Mutations in a minibinder designed against a bacterial DUF3883 protein

The target was a bacterial DUF3883 domain-containing protein, and the sequence used may represent only one domain of it. The site comprised a largely hydrophobic helix face near the C-terminus, together with a neighbouring helix, strand and loops.

Target sequence: MSKRPEITKMLSLSIRRHINQRNDPRIYWAAEVTFDYGTSNAIRVDFMRFKPVNNTISGIEKGDFYCYEVKSSVEDFHSKNGHNFIGDFNYYVMTENVYRQVKNEIPYKVGVYVPGQKNCRGDWYELRSVKKAARKDRKRSVSEMLLMMFRSAAREIV

The starting binder had 65 residues in three helices, the second and third of which faced the target.

Starting sequence: SKKEEEIEAKLDEMYEIADLIRDGKATKKDLKRQVKLAEEVNEEDPAAFLKFLHRTFVKFVRAKN

The predicted pose of the binder on its target:
């Protein structure tokens, strides 16, 4: 992967597989989840995963959101987009080379995944954690987070 | 109450559209309607929206307790 579009595609495939690599039926996820749509404050999350405590209403209300932002280059990392980190746990997904260059600029609570072992059947890598995320107090309600994930998922069906 | 009846009618329509999606028969118009209904129910009664998600996404969120 030597070009930025190809790197972005590889990282995106890798995080998509990472989110639900075991096909766990309890994992709910969506891509390109937008908040405050149609306003000047609109934000987009590249990938969002939801993990309920259990399969009850109370367990869903207490669940955790995991947000992932793909950064394909140092220039991409330094852009204004993709730093909003609205989940309970938040991560960058980038190459190890980009990580080494920006490592001292990563916010304390934000984790990092980088490609590790290449999958033998595809153009994606198993991701490895090189920095742990710390829990952040999420400001948006569970219902808003899930509604916006649902809206993104409905868009993909069409 | 009248508000409760309106929410129940919206939920009933949402379940009908969910069946169309499951069966591969939902149109683009059905999906746009579903999103609008979800927004309306969530605004008025977030717990009702979470209940709908729980029931229709069970294959993705069913816990093994």
């Amino acid at each position: 992967m030597s070009k930025r579009p190809e790197i972005t595609k590889m990282l995106s495939l890798s995080i998509r597989r990472h989110i639900n690599q075991r096909n766990d039926p309890r994992i709910y996820w969506a891509a390109e989840v937008t908040f405050d749509y149609g306003t000047s404050n609109a934000i987009r999350v590249d990938f969002m995963r939801f993990k309920p405590v259990n399969n009850t209403i109370s367990g869903i209300e207490k669940g955790d959101f995991y947000c992932y932002e793909v950064k394909s280059s140092v220039e991409d990392f330094h852009s204004k987009n993709g730093h909003n980190f609205i989940g309970d746990f938040n991560y960058y997904v980038m190459t190890e080379n980009v990580y080494r260059q920006v490592k001292n600029e990563i916010p304390y609570k934000v984790g990092v995944y980088v490609p590790g072992q290449k999958n033998c059947r595809g153009d994606w890598y198993e991701l490895r954690s090189v920095k742990k995320a710390a829990r952040k107090d999420r400001k948006r309600s569970v219902s808003e987070m899930l509604l916006m994930m649902f809206r993104s998922a409905a868009r993909e069906i069409v | 109450s009248k508000k409760e009846e309106e929410i129940e009618a919206k939920l009933d329509e949402m379940y009908e559209i969910a069946d169309l999606i499951r069966d591969g028969k939902a149109t683009k118009k059905d999906l746009k309607r579903q999103v609008k209904l979800a927004e309306e129910v969530n605004e008025e009664d977030p717990a009702a929206f979470l209940k709908f998600l729980h029931r229709t996404f069970v294959k993705f969120v069913r816990a093994k307790n």

Every structure described here, and every gain, loss or lack of change in binding, was computed rather than measured. A script chose the binder mutations for each trial and applied them to the incumbent, the best design up to that point.

1. The first trial combined L31Q/A63S. L31, in helix 2, had packed against target I157 and V158, while A63, in helix 3, had no stable contact. Predicted affinity was about the same, and the starting design remained the incumbent. Q31 only grazed target A154, I157 and V158, and S63 made no lasting contact, suggesting that close packing at position 31 was dispensable.

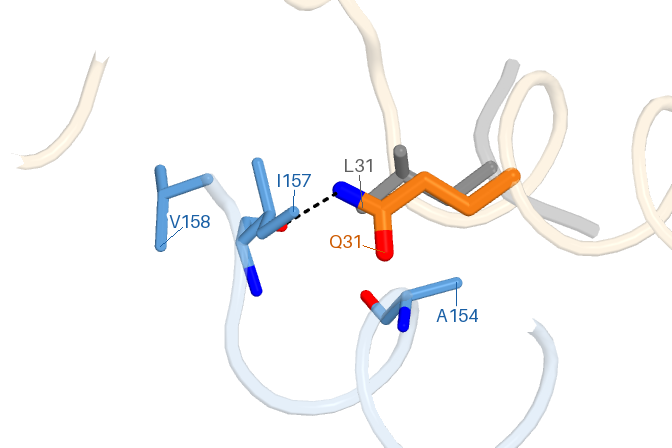
L31Q beside target A154, I157 and V158, with the old side chain in gray, the new one in orange and target residues in blue. The close-ups each come from a single predicted structure, whose polar contacts are dashed; some don't hold up in repeat predictions, and the text doesn't count them.

2. E39Q neutralised a helix 2 residue that had packed on target L147 and formed a salt bridge with target R151. The mutation was predicted to be roughly neutral and was not kept. Q39 retained the packing without the salt bridge, while binder F49 reached target L146 and binder H54 hydrogen-bonded to the target N55 backbone. Either the charge pair contributed little or these gains offset it.

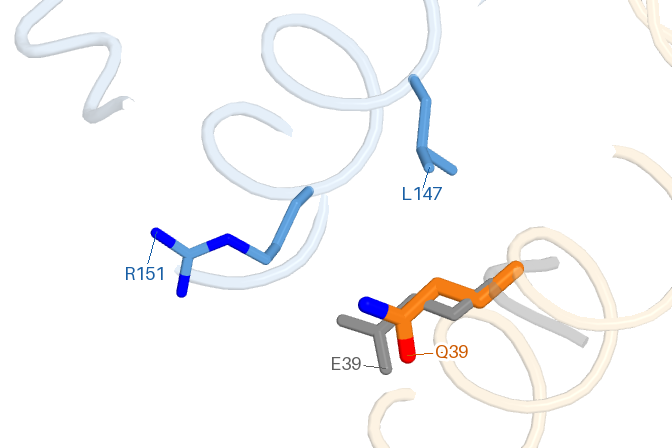
E39Q with target L147 and R151.

3. N42Y/L50H altered both interface helices. N42 had hydrogen-bonded to target S143 and packed on L147, and L50 had lain against target E61 and S143. Predicted affinity was lower, so the pair was discarded. The variant could not be placed reliably on the target. Rings may have been too bulky near S143, although neither mutation could be blamed individually.

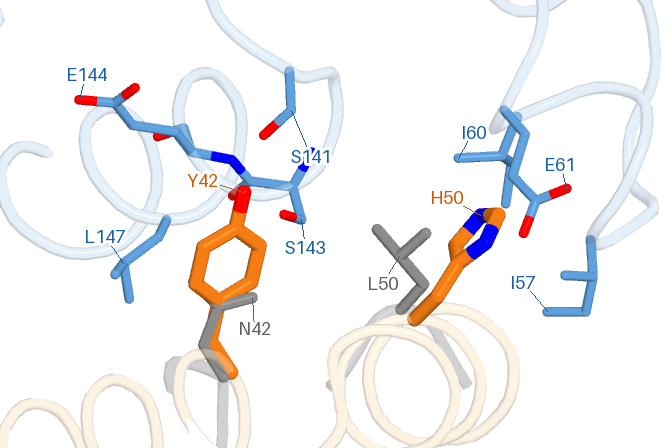
N42Y/L50H, laid onto the earlier design's pose, with target I57, I60, E61, S141, S143, E144 and L147.

4. P46K/K51M changed helix 3, where P46 had brushed target S143 and K51 had rested on target I57. Predicted binding was essentially unchanged, and the incumbent stood. The modelled pose was too uncertain to assign contacts to either new residue.

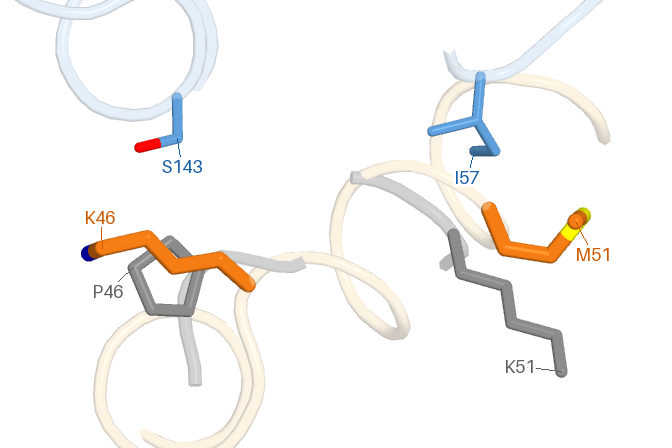
P46K/K51M with target I57 and S143.

5. K59M replaced a helix 3 lysine that had no persistent target contact. It made little difference to predicted affinity and was dropped. M59 also stayed off the target, which probably explained the result, although binder F49 and F57 picked up packing on target L146 and R26, respectively.

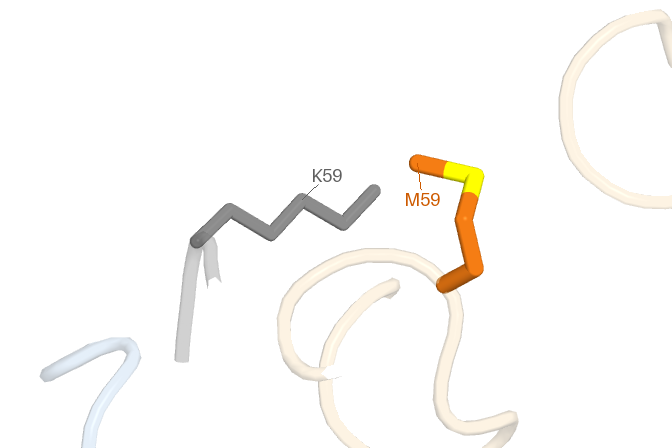
K59M, with the old binder laid onto the new pose and no target residue close enough to be drawn.

6. In K28Y/F49A, the original K28 of helix 2 had touched target V158, and F49 of helix 3 had packed on target L147. The pair was predicted to impair binding and was rejected. No dependable pose emerged. Removing the phenyl ring plausibly left a gap in the hydrophobic interface, but the tyrosine may also have contributed.

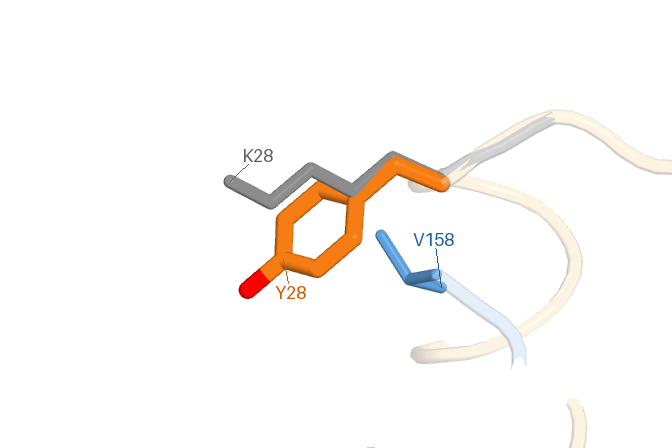
K28Y, laid onto the earlier design's pose, with target V158.

7. K51D reversed the charge of the lysine lying on target I57. Predicted affinity stayed about level, leaving the incumbent in place. The pose was again uncertain, so this result and trial 4 offered only tentative evidence that position 51 tolerated varied chemistry.

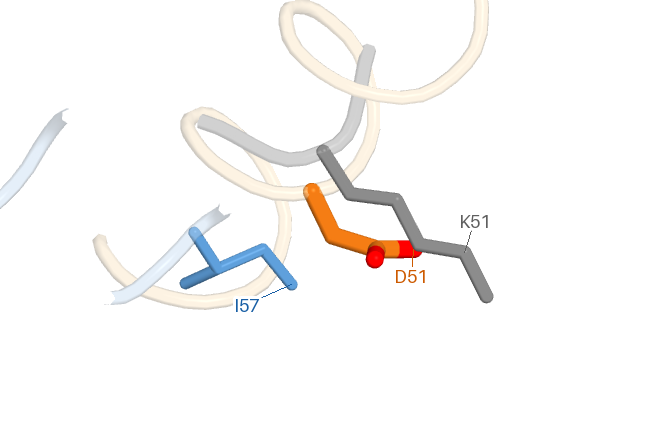
K51D with target I57.

8. H54F replaced the helix 3 histidine that had packed on target N55, T56, I57 and I60. No appreciable change in binding was predicted, and histidine was retained. F54 kept these contacts apart from I57, suggesting that either flat ring could cover the patch.

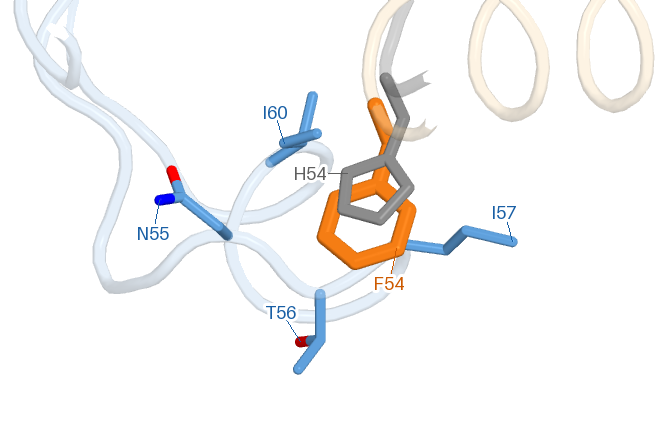
H54F with target N55, T56, I57 and I60.

9. A63Q lengthened a residue near the end of helix 3 that had not engaged the target. The variant matched the incumbent in predicted affinity and did not replace it. Q63 found no stable partner, like S63 before it, and a new hydrogen bond from binder H54 to the target N55 backbone brought no evident benefit.

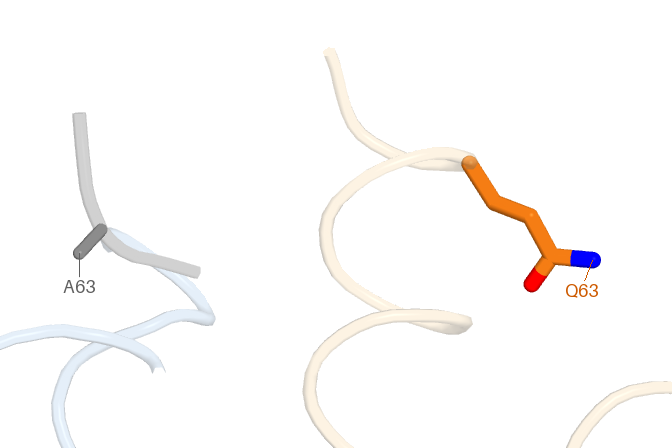
A63Q, with the old binder laid onto the new pose and no target residue within drawing range.

10. F57N exchanged a helix 3 phenylalanine, which had packed on target Y28, for a small polar residue. Predicted affinity was higher, and the variant became the incumbent. N57 made only marginal contact with Y28, but binder F60 gained packing on target L146 and M149. Removing one ring may have let the next helical turn settle against the target.

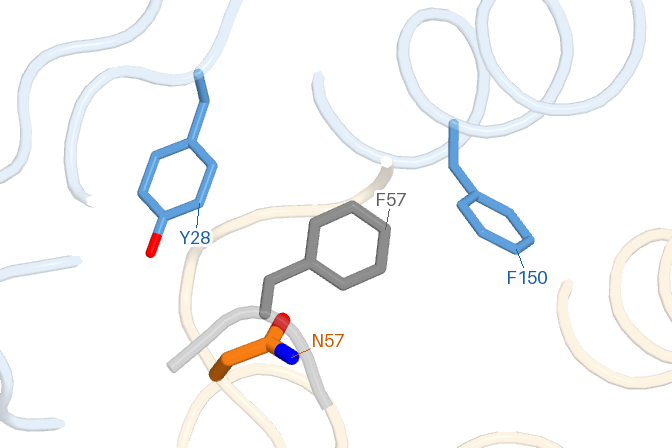
F57N with target Y28 and F150.

11. E39D/F60Q came next. E39 had contacted target L147 and paired with R151, while F60 had packed among target Y28, L146, M149 and F150. Predicted affinity was far lower, and neither mutation was kept. The complex could not be modelled with confidence. A polar amide in the hydrophobic site of F60 was a likely cause, though the shorter acid at position 39 was not tested alone.

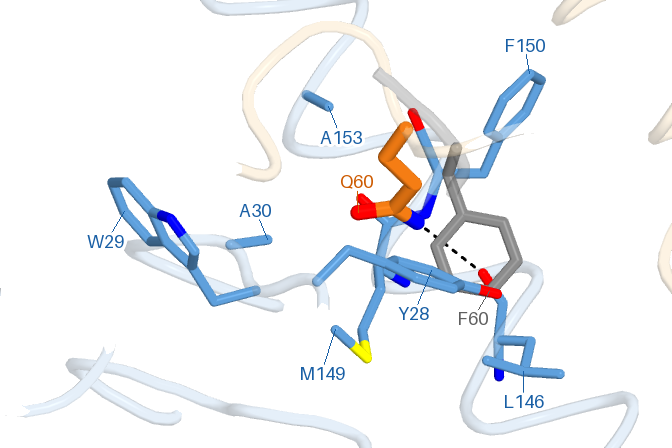
F60Q with target Y28, W29, A30, L146, M149, F150 and A153.

12. F52W enlarged a helix 3 residue that had touched target F150 in the starting design but had no stable contact in the incumbent. The mutation was predicted to improve binding and was carried forward. W52 packed on F150, presumably because the larger indole spanned a gap that the phenyl ring no longer could.

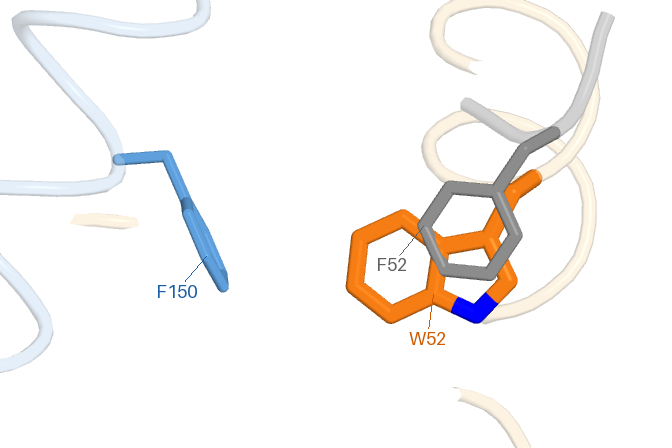
F52W with target F150.

13. V61N/N65T changed late helix 3 and the terminal loop, neither position having a lasting target contact in the incumbent. Predicted affinity was higher, and both mutations were adopted. Neither new residue made a stable contact, so the interface did not explain the gain.

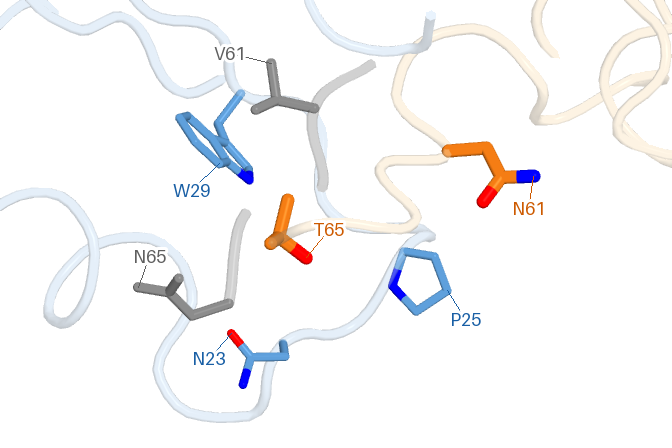
V61N/N65T, with the old binder laid onto the new pose, near target N23, P25 and W29.

14. L50F introduced a ring where leucine had packed on target S143. It was predicted to impair binding severely and was rejected. F50 touched target I60, E61, V142, S143 and L146, and binder F49 reached target F150. However, binder N42 lost its hydrogen bond to S143, and binder H54 lost its packing on target I57 and I60. The ring apparently gained contacts by displacing its neighbours.

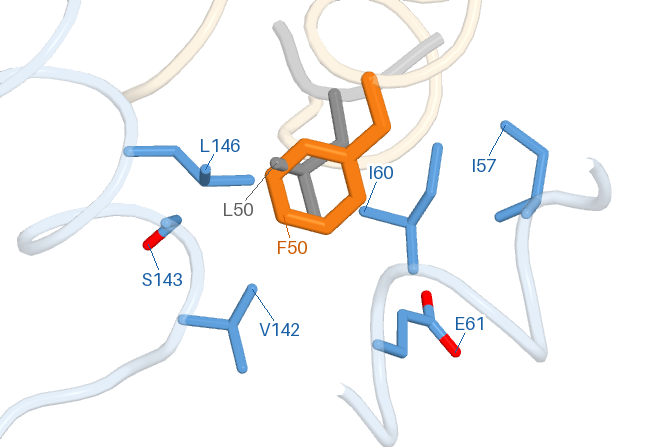
L50F with target I57, I60, E61, V142, S143 and L146.

15. N42L replaced the asparagine that had hydrogen-bonded to target S143 and packed on S143 and L147. Predicted affinity was much lower, and the incumbent was retained. No reliable pose was obtained. Leucine is close to asparagine in size but its side chain cannot hydrogen-bond, which suggested that the polar link to S143 helped to position the binder.

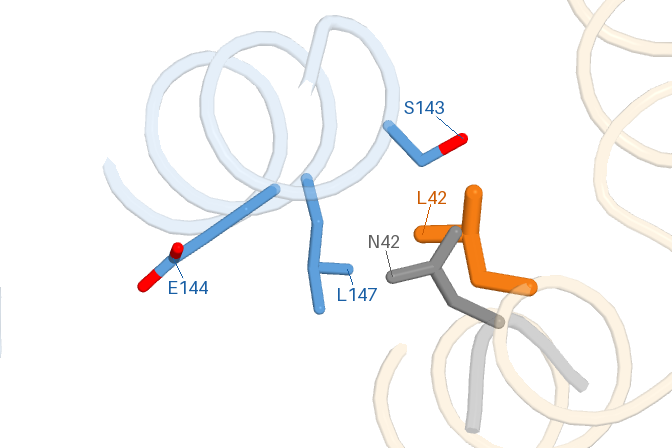
N42L with target S143, E144 and L147.

16. Y15K/F60I/K64R combined one change in helix 1 with two in helix 3. Y15 and K64 had lacked stable target contacts, whereas F60 had packed on target Y28, W29, M149 and F150. Predicted affinity was far higher, making this variant the incumbent. K15 remained off the target, and binder I60 kept only the F150 contact. R64 hydrogen-bonded to the target W29 backbone, packed on W29, A153 and E156, and formed a salt bridge with E156. Binder N57 gained hydrogen bonds to the backbone of target R26 and I27, and binder L50 reached target I60. The smaller residue at binder position 60 may have made room for this polar network, but no mutation could be credited alone.

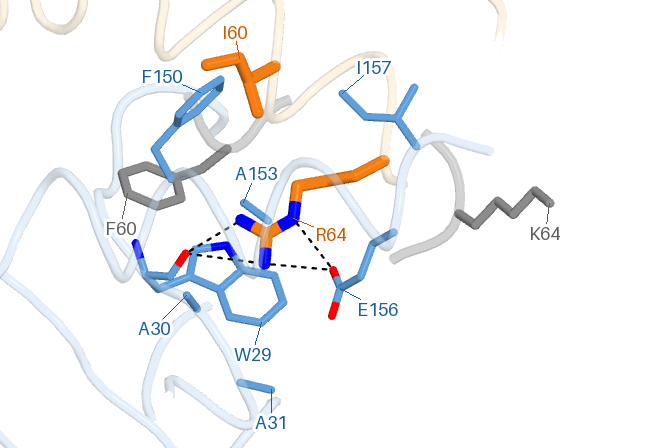
F60I/K64R, with the old binder laid onto the new pose, beside target W29, A30, A31, F150, A153, E156 and I157.

17. K51S/V58G/R64M altered helix 3. K51 had rested on target I57, V58 had packed on target P25 and R26, and R64 had engaged target W29, A153 and E156. A large loss of binding was predicted, and the set was discarded. S51 scarcely reached I57, G58 made no stable contact, and M64 retained only A153. Binder N57 also lost its hydrogen bonds to the target backbone. Dismantling the polar network probably mattered, although glycine may also have destabilised the helix.

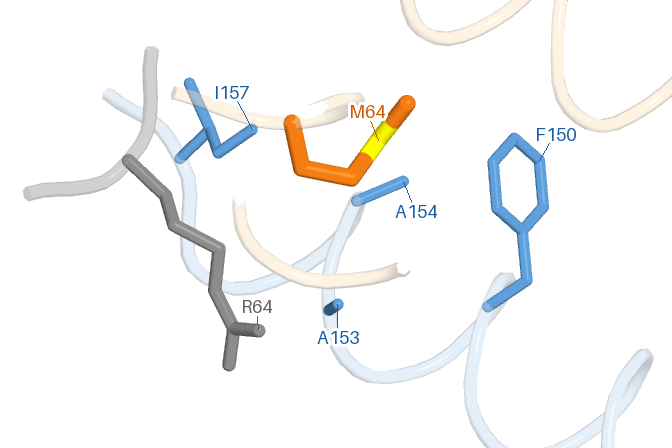
R64M, with the old binder laid onto the new pose, beside target F150, A153, A154 and I157.

18. P46Q/F49W/I60L also lay in helix 3. P46 had grazed target S143, F49 had packed on target L146 and L147, and binder I60 had touched target F150. Predicted affinity was far lower, so the incumbent stood. Q46 packed on S143, W49 exchanged L146 for F150, and L60 added target I157. Elsewhere, binder N42 lost packing on S143, binder H54 lost its hydrogen bond to target N55, and binder R64 lost packing on target E156. Together, the mutations seemed to have shifted an already close fit.

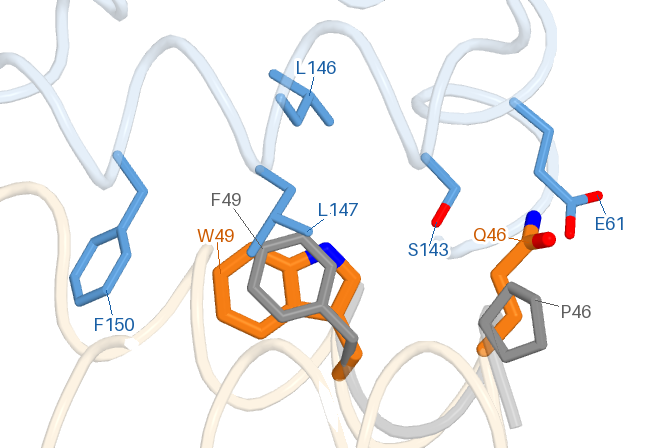
P46Q/F49W with target E61, S143, L146, L147 and F150.

19. N42Q/P46D/L50Y clustered around target S143, to which N42 had hydrogen-bonded and which P46 had brushed. N42 had also packed on target L147, and L50 on target I60 and S143. The combination was predicted to impair binding greatly and was not kept. Q42 preserved the hydrogen bond but lost L147, D46 made no stable contact, and Y50 spread across target I57, I60, V142, S143 and L146. Despite added packing by binder A47, L53 and I60, binder H54 lost its hydrogen bond to target N55 and its packing on target I60, and binder N57 lost its bond to the target R26 backbone. The pattern resembled L50F, pointing to crowding by the ring without excluding the other mutations.

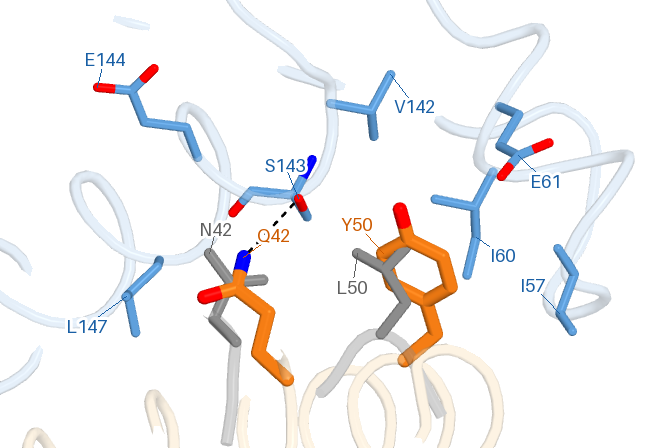
N42Q/L50Y with target I57, I60, E61, V142, S143, E144 and L147.

The best design was that of trial 16, carrying Y15K/F52W/F57N/F60I/V61N/K64R/N65T. Its predicted affinity was far higher than that of the starting design, and its interface was modelled with confidence. In this complex, binder N61 hydrogen-bonded to the backbone of target P25 and I27, while binder E39 no longer paired with target R151.

Final sequence: SKKEEEIEAKLDEMKEIADLIRDGKATKKDLKRQVKLAEEVNEEDPAAFLKWLHRTNVKINRART

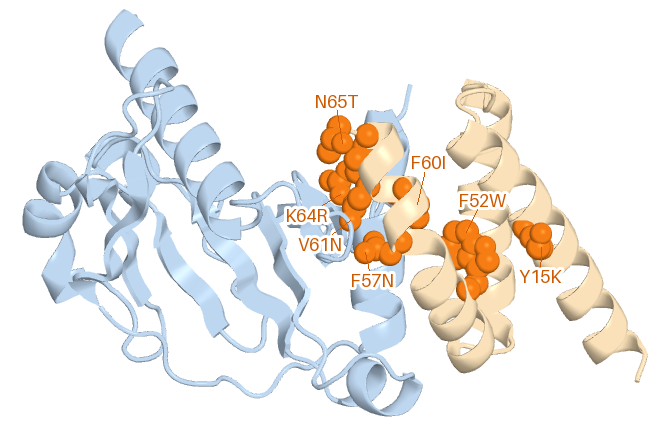
The final complex, with the target in pale blue, the binder in pale orange and side chains that differ from the start as orange spheres.

Overall, the predictions favoured a hydrophobic centre with polar anchors on either side. Target L146, L147 and F150 were covered chiefly by binder F49, W52, L53 and I60, with tryptophan preferred to phenylalanine at position 52. On one side, the models favoured asparagine at binder position 42 for target S143, leucine at 50, and a flat ring at 54 for the patch around target N55. On the other, the best design placed asparagines at 57 and 61 against the exposed backbone of target P25 to I27, and arginine at 64 between target W29 and E156.

The predictions argued against leucine at binder position 42 and phenylalanine at 50 or 57. Less certainly, because other mutations accompanied them, they also disfavoured other rings at 50, alanine or tryptophan at 49, glycine at 58, glutamine at 60 and methionine at 64. Bulk near target S143 was the clearest thing to avoid, since the packing it added came at the expense of neighbouring contacts and of predicted affinity.